Designing a nanobody against ParE

A phenylalanine on a helix of plasmid stabilization system protein ParE offers a binder a broad aromatic face. Around it lie isoleucines and tyrosines, a short strand, and several acidic side chains. All structures and binding effects described here come from computation, not from experiment.

Target sequence: MYRISITAQAQAEADAAYAWMYEHISPIFAEKWYQQLFENIETLTRHPNRCPIASESHKFPVEIRELLYGRSKHSKHRILFTVADDVVQILYVRHTARDEEES

Starting nanobody: QVQLQESGGGLVQAGGSLRLTCALSERTFRYYSMGWFRQPPGKEREFVASLGARDGSTHYTDSVKGRFTISRDNAENTLYLQMNSLKTEDTAVYYCAATNPFSVVREDSVHYWGQGTQVTVSS

Predicted structure:
């Protein structure tokens, strides 16, 4: 079983997304999104290598994987993480806005 | 932006009690592991107490065990530190601290700090 570590950057990005959804969608939506984000991160305590390697992984000194989270094109985020020993370190939580351009 | 606001500090005689309060501006409060740190005059900031977000577990530094109690009210987005049997050695600026639900509350794991509240215990 892996331990979860969340970087200050990832936490700041998650909180910024929450604040945006709170203001521009609804408090209820933002709260549910935030709760489910941590539920999805918690799934990485088991079998984190099930997640595909991120396309930008070669730009980092370590292997970076991604977990997609979200219920619609407008709220879909990439959870970017690395695995070292028994730790899953969450590096970023980023909106997939450019990946949703065609839709 | 996440903001932590401490209150409840002040001047108290040794043996007295104070209750510190830390309010979070947003409902994300219940997802944070929270804690209290203090910085005595001329010393580095040190851990006092923590409360885990996921399991509600509490931890205390040895010098405050049995005298201080950490608790939270998720409906009010508020963290408390009840300080009883205060000693002059408890004099410090007390800081509220927050981190993600998966981290142990340590100085280097804290994502958000409050501005601090002064507690002065006179003999």
């Amino acid at each position: 079983m892996y331990r979860i570590s969340i970087t200050a950057q990832a936490q700041a990005e998650a909180d910024a997304a929450y604040a945006w959804m709170y203001e521009h969608i609804s408090p209820i939506f933002a709260e549910k999104w935030y709760q489910q984000l941590f539920e999805n991160i918690e799934t990485l305590t088991r079998h984190p290598n099930r997640c595909p390697i991120a396309s930008e992984s070669h730009k980092f000194p370590v292997e970076i994987r991604e977990l997609l989270y979200g219920r619609s094109k407008h709220s879909k985020h990439r959870i970017l993480f690395t695995v070292a020993d028994d730790v899953v370190q969450i590096l970023y939580v980023r909106h997939t806005a450019r990946d949703e351009e065609e839709s | 932006q996440v903001q932590l606001q401490e209150s409840g500090g002040g001047l108290v005689q040794a043996g007295g009690s104070l209750r510190l309060t830390c309010a979070l501006s947003e409902r994300t409060f219940r997802y944070y592991s929270m804690g209290w740190f203090r910085q005595p005059p001329g010393k580095e900031r040190e851990f006092v107490a923590s409360l885990g977000a996921r399991d509600g577990s509490t931890h205390y530094t040895d010098s405050v065990k049995g005298r201080f109690t950490i608790s939270r009210d998720n409906a009010e987005n508020t963290l408390y530190l009840q300080m009883n049997s205060l000693k002059t050695e408890d004099t410090a600026v007390y800081y509220c601290a927050a981190t993600n639900p998966f981290s142990v509350v340590r100085e280097d794991s804290v994502h958000y700090w409050g501005q601090g509240t002064q507690v002065t215990v006179s003999s």

Residues are numbered sequentially along each chain, not by an antibody scheme. The starting nanobody lays Pro101 and Phe102 of CDR3 against that phenylalanine, target Phe38. Its Arg30 and Arg54 form salt bridges with target Glu31 and Glu42. Every substitution is in the nanobody, and each mutant is compared with the parent sequence, the best design up to that point.

Q: What does Y31W/N100D, in CDR1 and CDR3, do?

A: It is predicted to be strongly beneficial, and becomes the parent sequence. Trp31 covers target Tyr34, Gln35 and Phe38 as the tyrosine did, with a larger ring that may fill the surface better. Asp100 keeps the asparagine's contact with target Ile6 and adds a hydrogen bond from its backbone to target Gln11. Binder Thr28 also gains a hydrogen bond to target Asp15. Neither substitution can be credited separately.

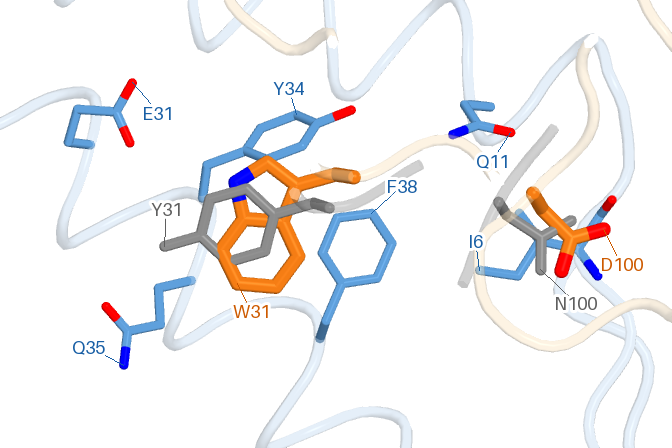
Y31W/N100D near target Ile6, Gln11, Tyr34 and Phe38, with old side chains gray, new ones orange and target residues blue. Each close-up shows one of several predicted models, with close polar atoms joined by dashes; the discussion ignores those that don't recur across predictions.

Q: How does D100Y, in CDR3, fare?

A: The prediction is strongly deleterious. Asp100 lies against target Ile6 and bonds to target Gln11, whereas the tyrosine mutant cannot be placed reliably on ParE. The ring is probably too bulky for this spot.

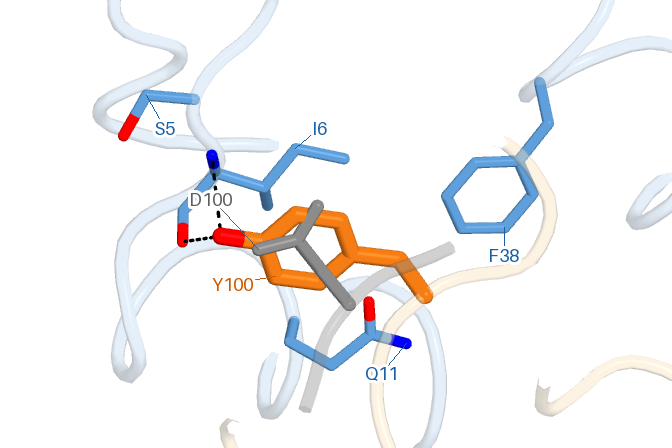
D100Y with target Ser5, Ile6, Gln11 and Phe38.

Q: What about R27V/Y32S, both in CDR1?

A: This mutant is predicted to be deleterious. Arg27 reaches target Tyr18 and Tyr22, but valine reaches only Tyr18. Serine gives up Tyr32's contact with target Gln11 and its hydrogen bond to target Asp15. Either shortened side chain could explain the loss.

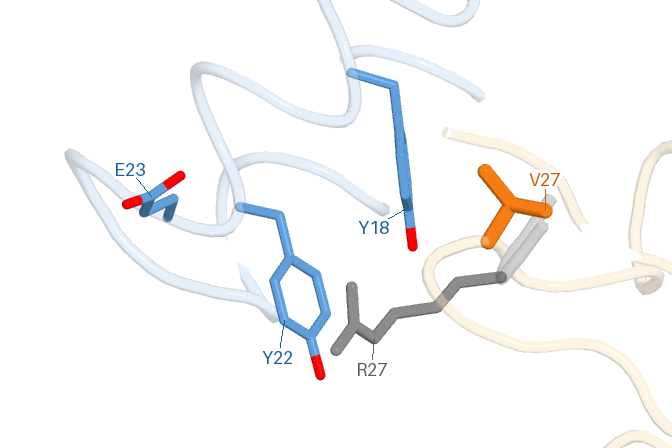
R27V with target Tyr18, Tyr22 and Glu23.

Q: What follows from Y32F/F102T, in CDR1 and CDR3?

A: A strongly deleterious effect is predicted. Lacking the hydroxyl, Phe32 cannot hydrogen-bond to target Asp15. Phe102 spans target Ile4, Ile6, Phe38, Ile41 and Glu42, while the small, polar threonine retains only Glu42. Binder Arg54 loses its salt bridge too. Polar and hydrophobic contacts go together, so their shares are unknown.

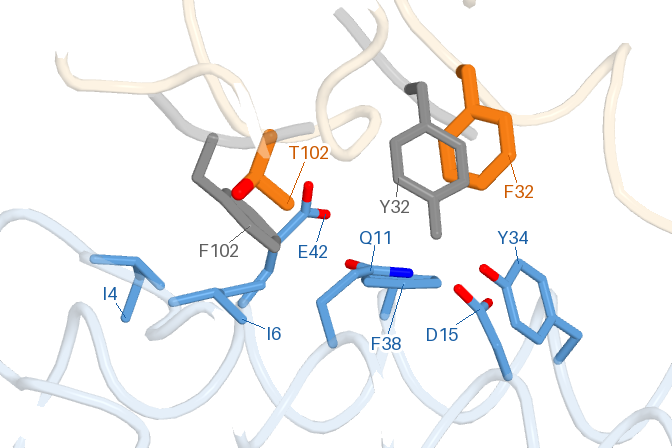
Y32F/F102T with target Ile4, Ile6, Asp15, Phe38 and Glu42.

Q: How does the CDR3 pair D100L/Y112K compare with the parent sequence?

A: It is predicted to be strongly deleterious. No dependable binding arrangement emerges. Tyr112 only grazes target Ala8 and Ala12, while Asp100 sits firmly against target Ile6. That makes the greasy leucine the likelier cause, although the lysine may contribute.

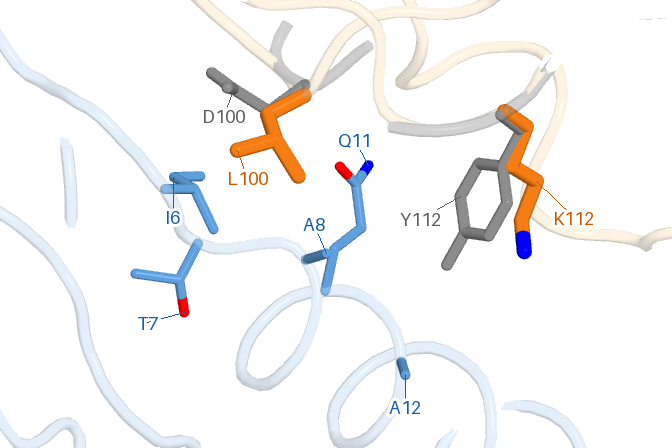
D100L/Y112K overlaid on the parent pose, with target Ile6, Ala8, Gln11 and Ala12.

Q: What is the effect of R27Y/F102L, in CDR1 and CDR3?

A: The pair is predicted to be strongly deleterious. Tyr27 keeps the arginine's contacts with target Tyr18 and Tyr22, adding Ala19 and a backbone hydrogen bond to Tyr18. Leu102, however, holds target Phe38, Ile41 and Glu42 while losing Ile4 and Ile6. Leucine may be too short to bridge helix and strand.

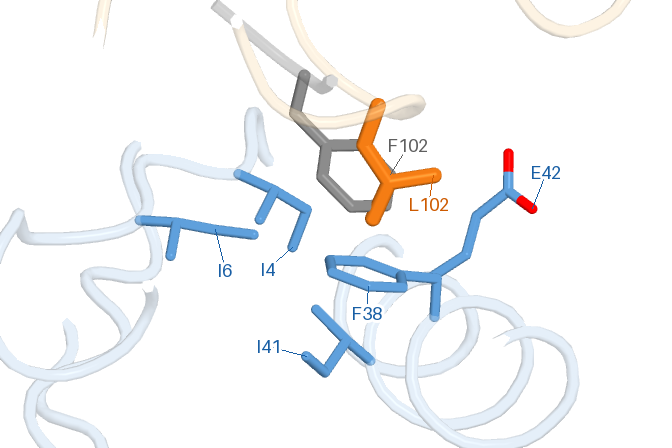
F102L with target Ile4, Ile6, Phe38, Ile41 and Glu42.

Q: What happens with Y32D/T99D, in CDR1 and CDR3?

A: The computed effect is strongly deleterious. In the parent sequence, Tyr32 donates a hydrogen bond to target Asp15 and Thr99 skims target Gln11. The mutant's placement is uncertain, but repulsion between the new carboxylates and target Asp15 is a plausible cause.

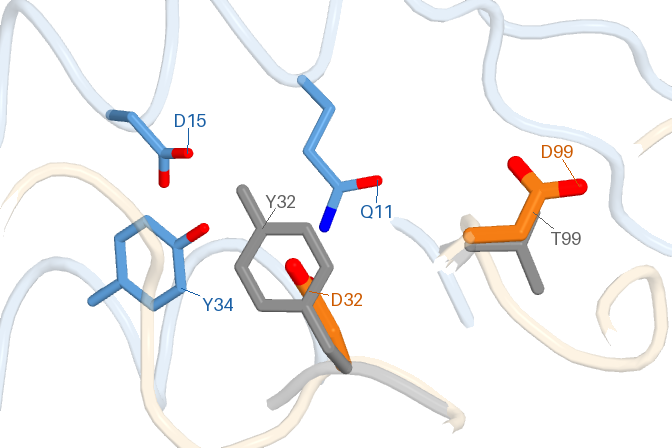
Y32D/T99D overlaid on the parent pose, with target Gln11, Asp15 and Tyr34.

Q: And S103F, in CDR3?

A: It is predicted to be strongly deleterious. The serine hardly meets target Ser5, and the phenylalanine rests against it. This added contact does not explain the result, though the ring may disturb the loop beside binder Phe102.

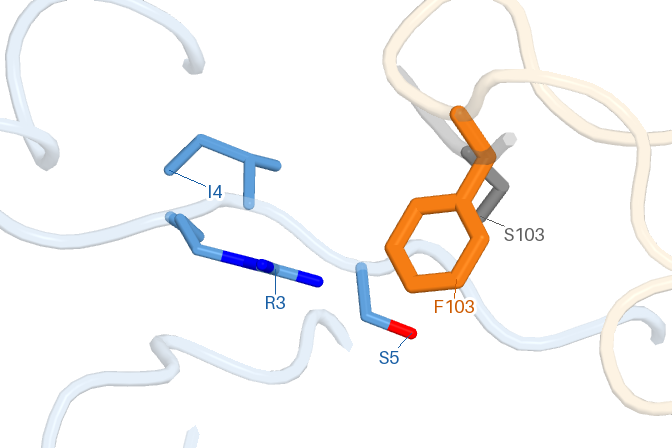
S103F with target Arg3, Ile4 and Ser5.

Q: What does P101L/F102L, in CDR3, do?

A: These substitutions are predicted to be strongly deleterious. Leu101 touches target Phe38 as proline did, but Leu102 again misses target Ile4 and Ile6. The nanobody shifts, and its Thr28 parts from target Asp15, Tyr18 and Tyr34. Losing proline's rigidity may compound the loss of the aromatic ring.

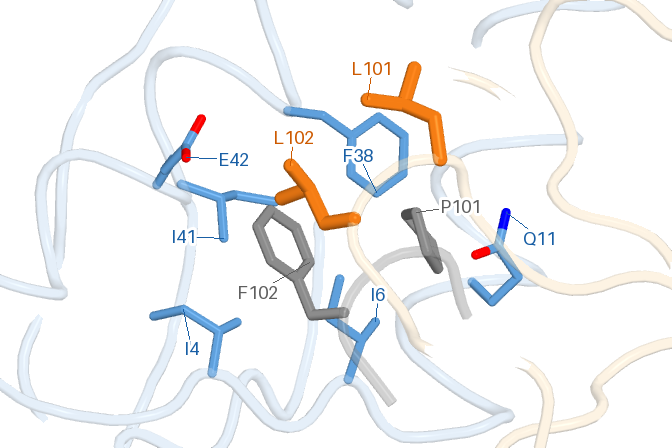
P101L/F102L with target Ile4, Ile6, Phe38 and Ile41.

Q: How does D100Y/H111L, in CDR3, fare?

A: The prediction is strongly deleterious. His111 hydrogen-bonds to the backbone of target Ile6 and lies along Thr7 and Ala8, and a leucine side chain cannot make that bond. The mutant finds no reliable position, but neither does D100Y alone, so the cost of H111L is unresolved.

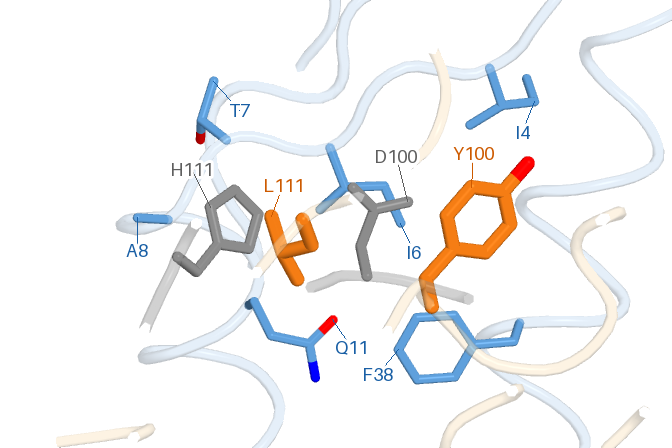
D100Y/H111L with target Ile6, Thr7, Ala8 and Gln11.

Q: What is the effect of V104R, in CDR3?

A: It is predicted to be beneficial, and is carried forward into the parent sequence. Neither valine nor arginine touches ParE consistently, though the backbone of binder Trp31 gains a hydrogen bond to target Gln11. The effect appears indirect, perhaps through loop shape or attraction to the acidic surface.

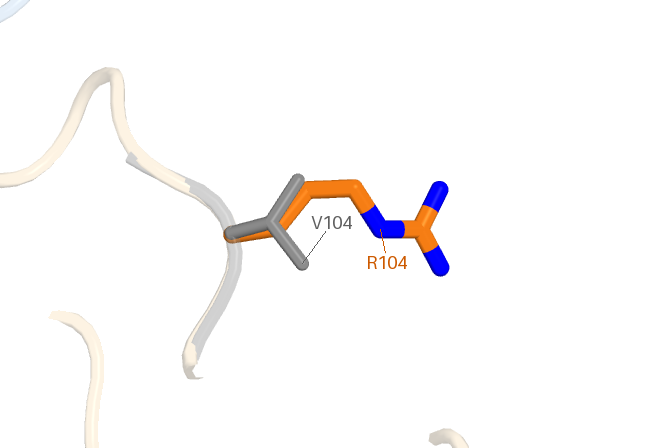
V104R, with no target residue near enough to be drawn.

Q: What about D100M/H111M, in CDR3?

A: This mutant is predicted to be strongly deleterious. In the current parent sequence, Asp100 touches target Ser5 and Ile6, and both it and His111 hydrogen-bond to the Ile6 backbone. With methionines, the complex cannot be modelled with confidence. An exposed strand edge probably needs polar partners.

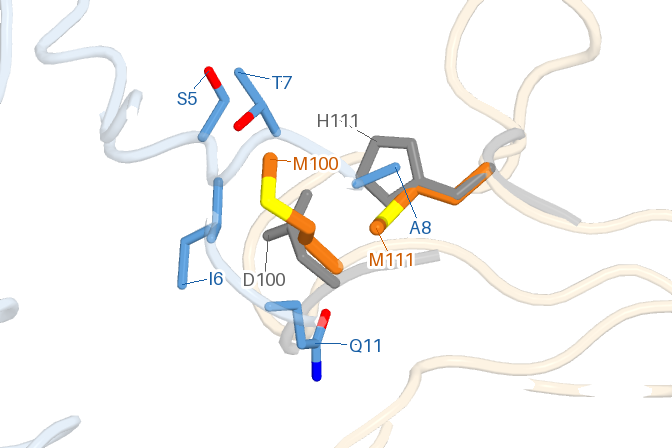
D100M/H111M overlaid on the parent pose, with target Ser5, Ile6, Thr7 and Ala8.

Q: What follows from F29G, in CDR1?

A: A deleterious effect is predicted. Position 29 makes no lasting contact with ParE in either form. Binder Arg27 gains a hydrogen bond to target Tyr22, while Trp31 loses its bond to target Gln11. Removing the ring may change how CDR1 is supported.

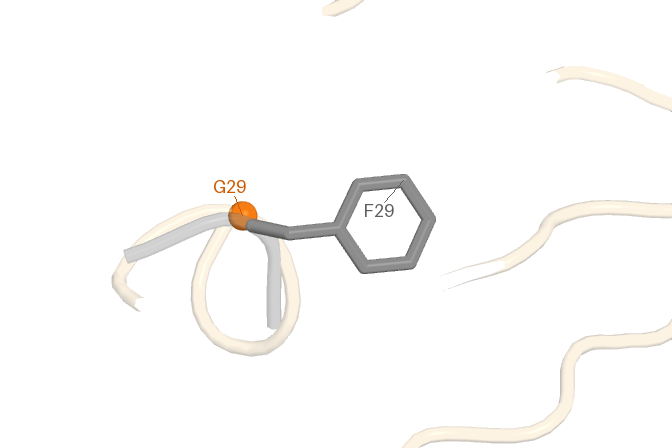
F29G, with no target residue near enough to be drawn.

Q: How does W31F/D100N, in CDR1 and CDR3, compare?

A: It is predicted to be strongly deleterious. Phe31 still covers target Tyr34, Gln35 and Phe38, but the backbone bond to Gln11 disappears. Asn100 touches target Ile6 without the aspartate's hydrogen bond or its contact with Ser5. Even conservative changes seem costly here, though their effects cannot be separated.

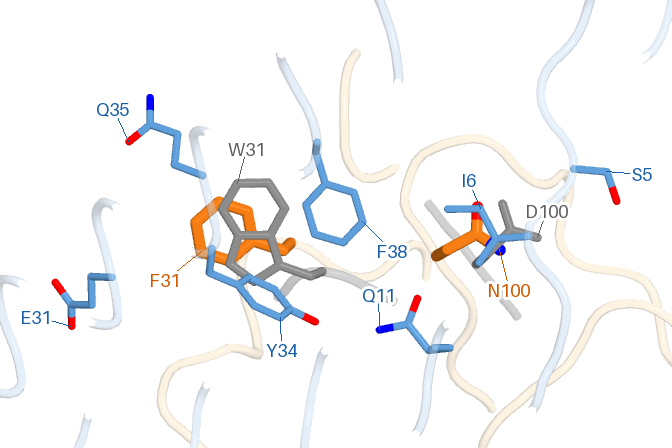
W31F/D100N with target Ser5, Ile6, Gln11, Tyr34 and Phe38.

Q: What happens with R54S/H111W, in CDR2 and CDR3?

A: The computed effect is strongly deleterious. The mutant has no trustworthy placement. Serine cannot replace Arg54's salt bridge to target Glu42, and tryptophan may crowd the spot where His111 bonds to target Ile6. Either could be responsible.

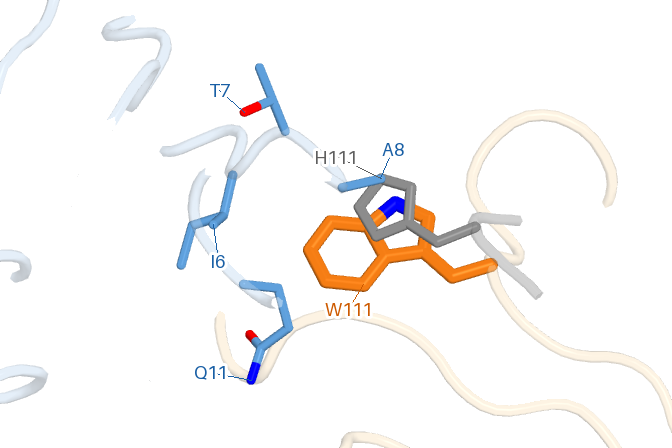
H111W with target Ile6, Thr7, Ala8 and Gln11.

Q: And R27A/F102M, in CDR1 and CDR3?

A: The pair is predicted to be strongly deleterious. Ala27 keeps target Tyr18 but loses Tyr22, and the hydrogen bonds from binder Thr28 and Trp31 vanish. Met102 reaches the same target residues as phenylalanine. A flexible chain may fit them less snugly than a flat ring, but the alanine could also account for the result.

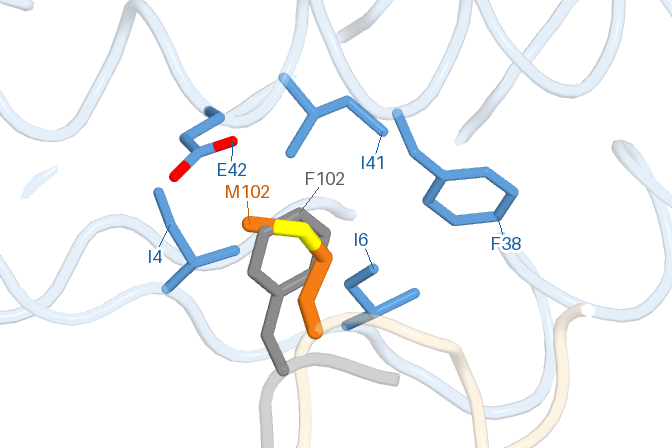
F102M with target Ile4, Ile6, Phe38, Ile41 and Glu42.

Q: What does F29G/T99I, in CDR1 and CDR3, do?

A: It is predicted to be beneficial, and both substitutions are kept. Gly29 stays clear of ParE, and Ile99 drops the threonine's faint contact with target Gln11. Binder Pro101 now also meets target Ile6 and Gln11, and Arg54 reaches target Phe38, although Thr28 loses its bond to target Asp15. Because F29G alone is predicted to be deleterious, the gain points to Ile99, which may reposition CDR3. Whether it needs Gly29 is untested.

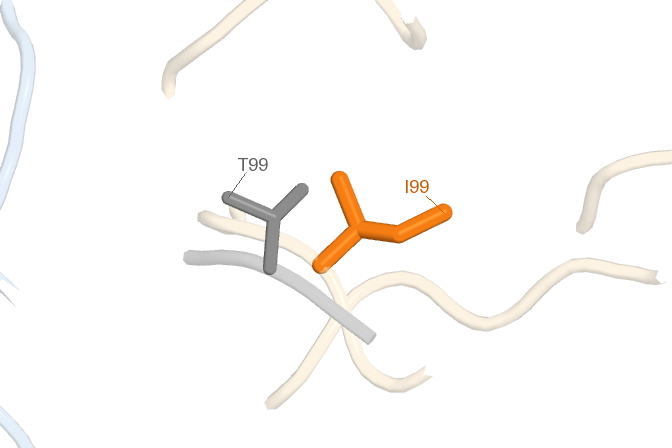
T99I, with no target residue near enough to be drawn.

The best design overall is F29G/Y31W/T99I/N100D/V104R. It is predicted to be a large improvement on the starting nanobody, and its interface is modelled with confidence.

Final nanobody: QVQLQESGGGLVQAGGSLRLTCALSERTGRWYSMGWFRQPPGKEREFVASLGARDGSTHYTDSVKGRFTISRDNAENTLYLQMNSLKTEDTAVYYCAAIDPFSRVREDSVHYWGQGTQVTVSS

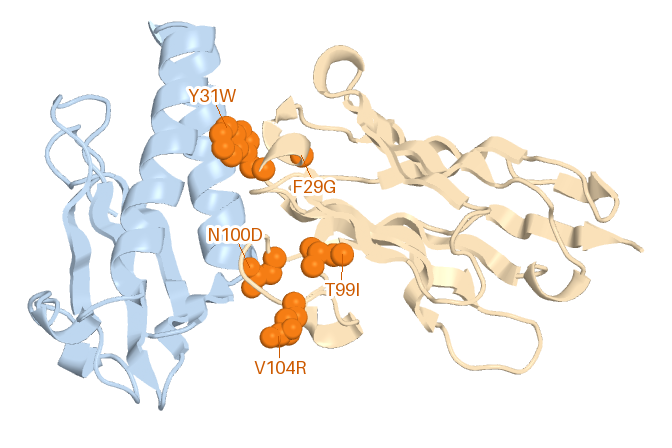
The final complex, with ParE pale blue, the nanobody pale orange and the side chains that differ from the start as orange spheres.

The predictions favor a binder that covers the hydrophobic patch of target Ile4, Ile6, Phe38 and Ile41 with Phe102, beside Pro101, and lays the broad ring of Trp31 over target Tyr34, Gln35 and Phe38. Along the target strand they favor polar partners for the Ile6 backbone, namely Asp100 and His111. Around the rim, binder Tyr32 donates a hydrogen bond to target Asp15, Arg30 and Arg54 pair with target Glu31 and Glu42, and the long Arg27 reaches target Tyr18 and Tyr22. Away from direct contact, Arg104 is favored, as is Ile99 together with Gly29.

The predictions disfavor bulky or greasy residues at binder position 100, phenylalanine at 103, and glycine at 29 on its own. Mutants that replace Phe102, Tyr32 or His111 also fare poorly, although each carries a second substitution, so those preferences are less certain.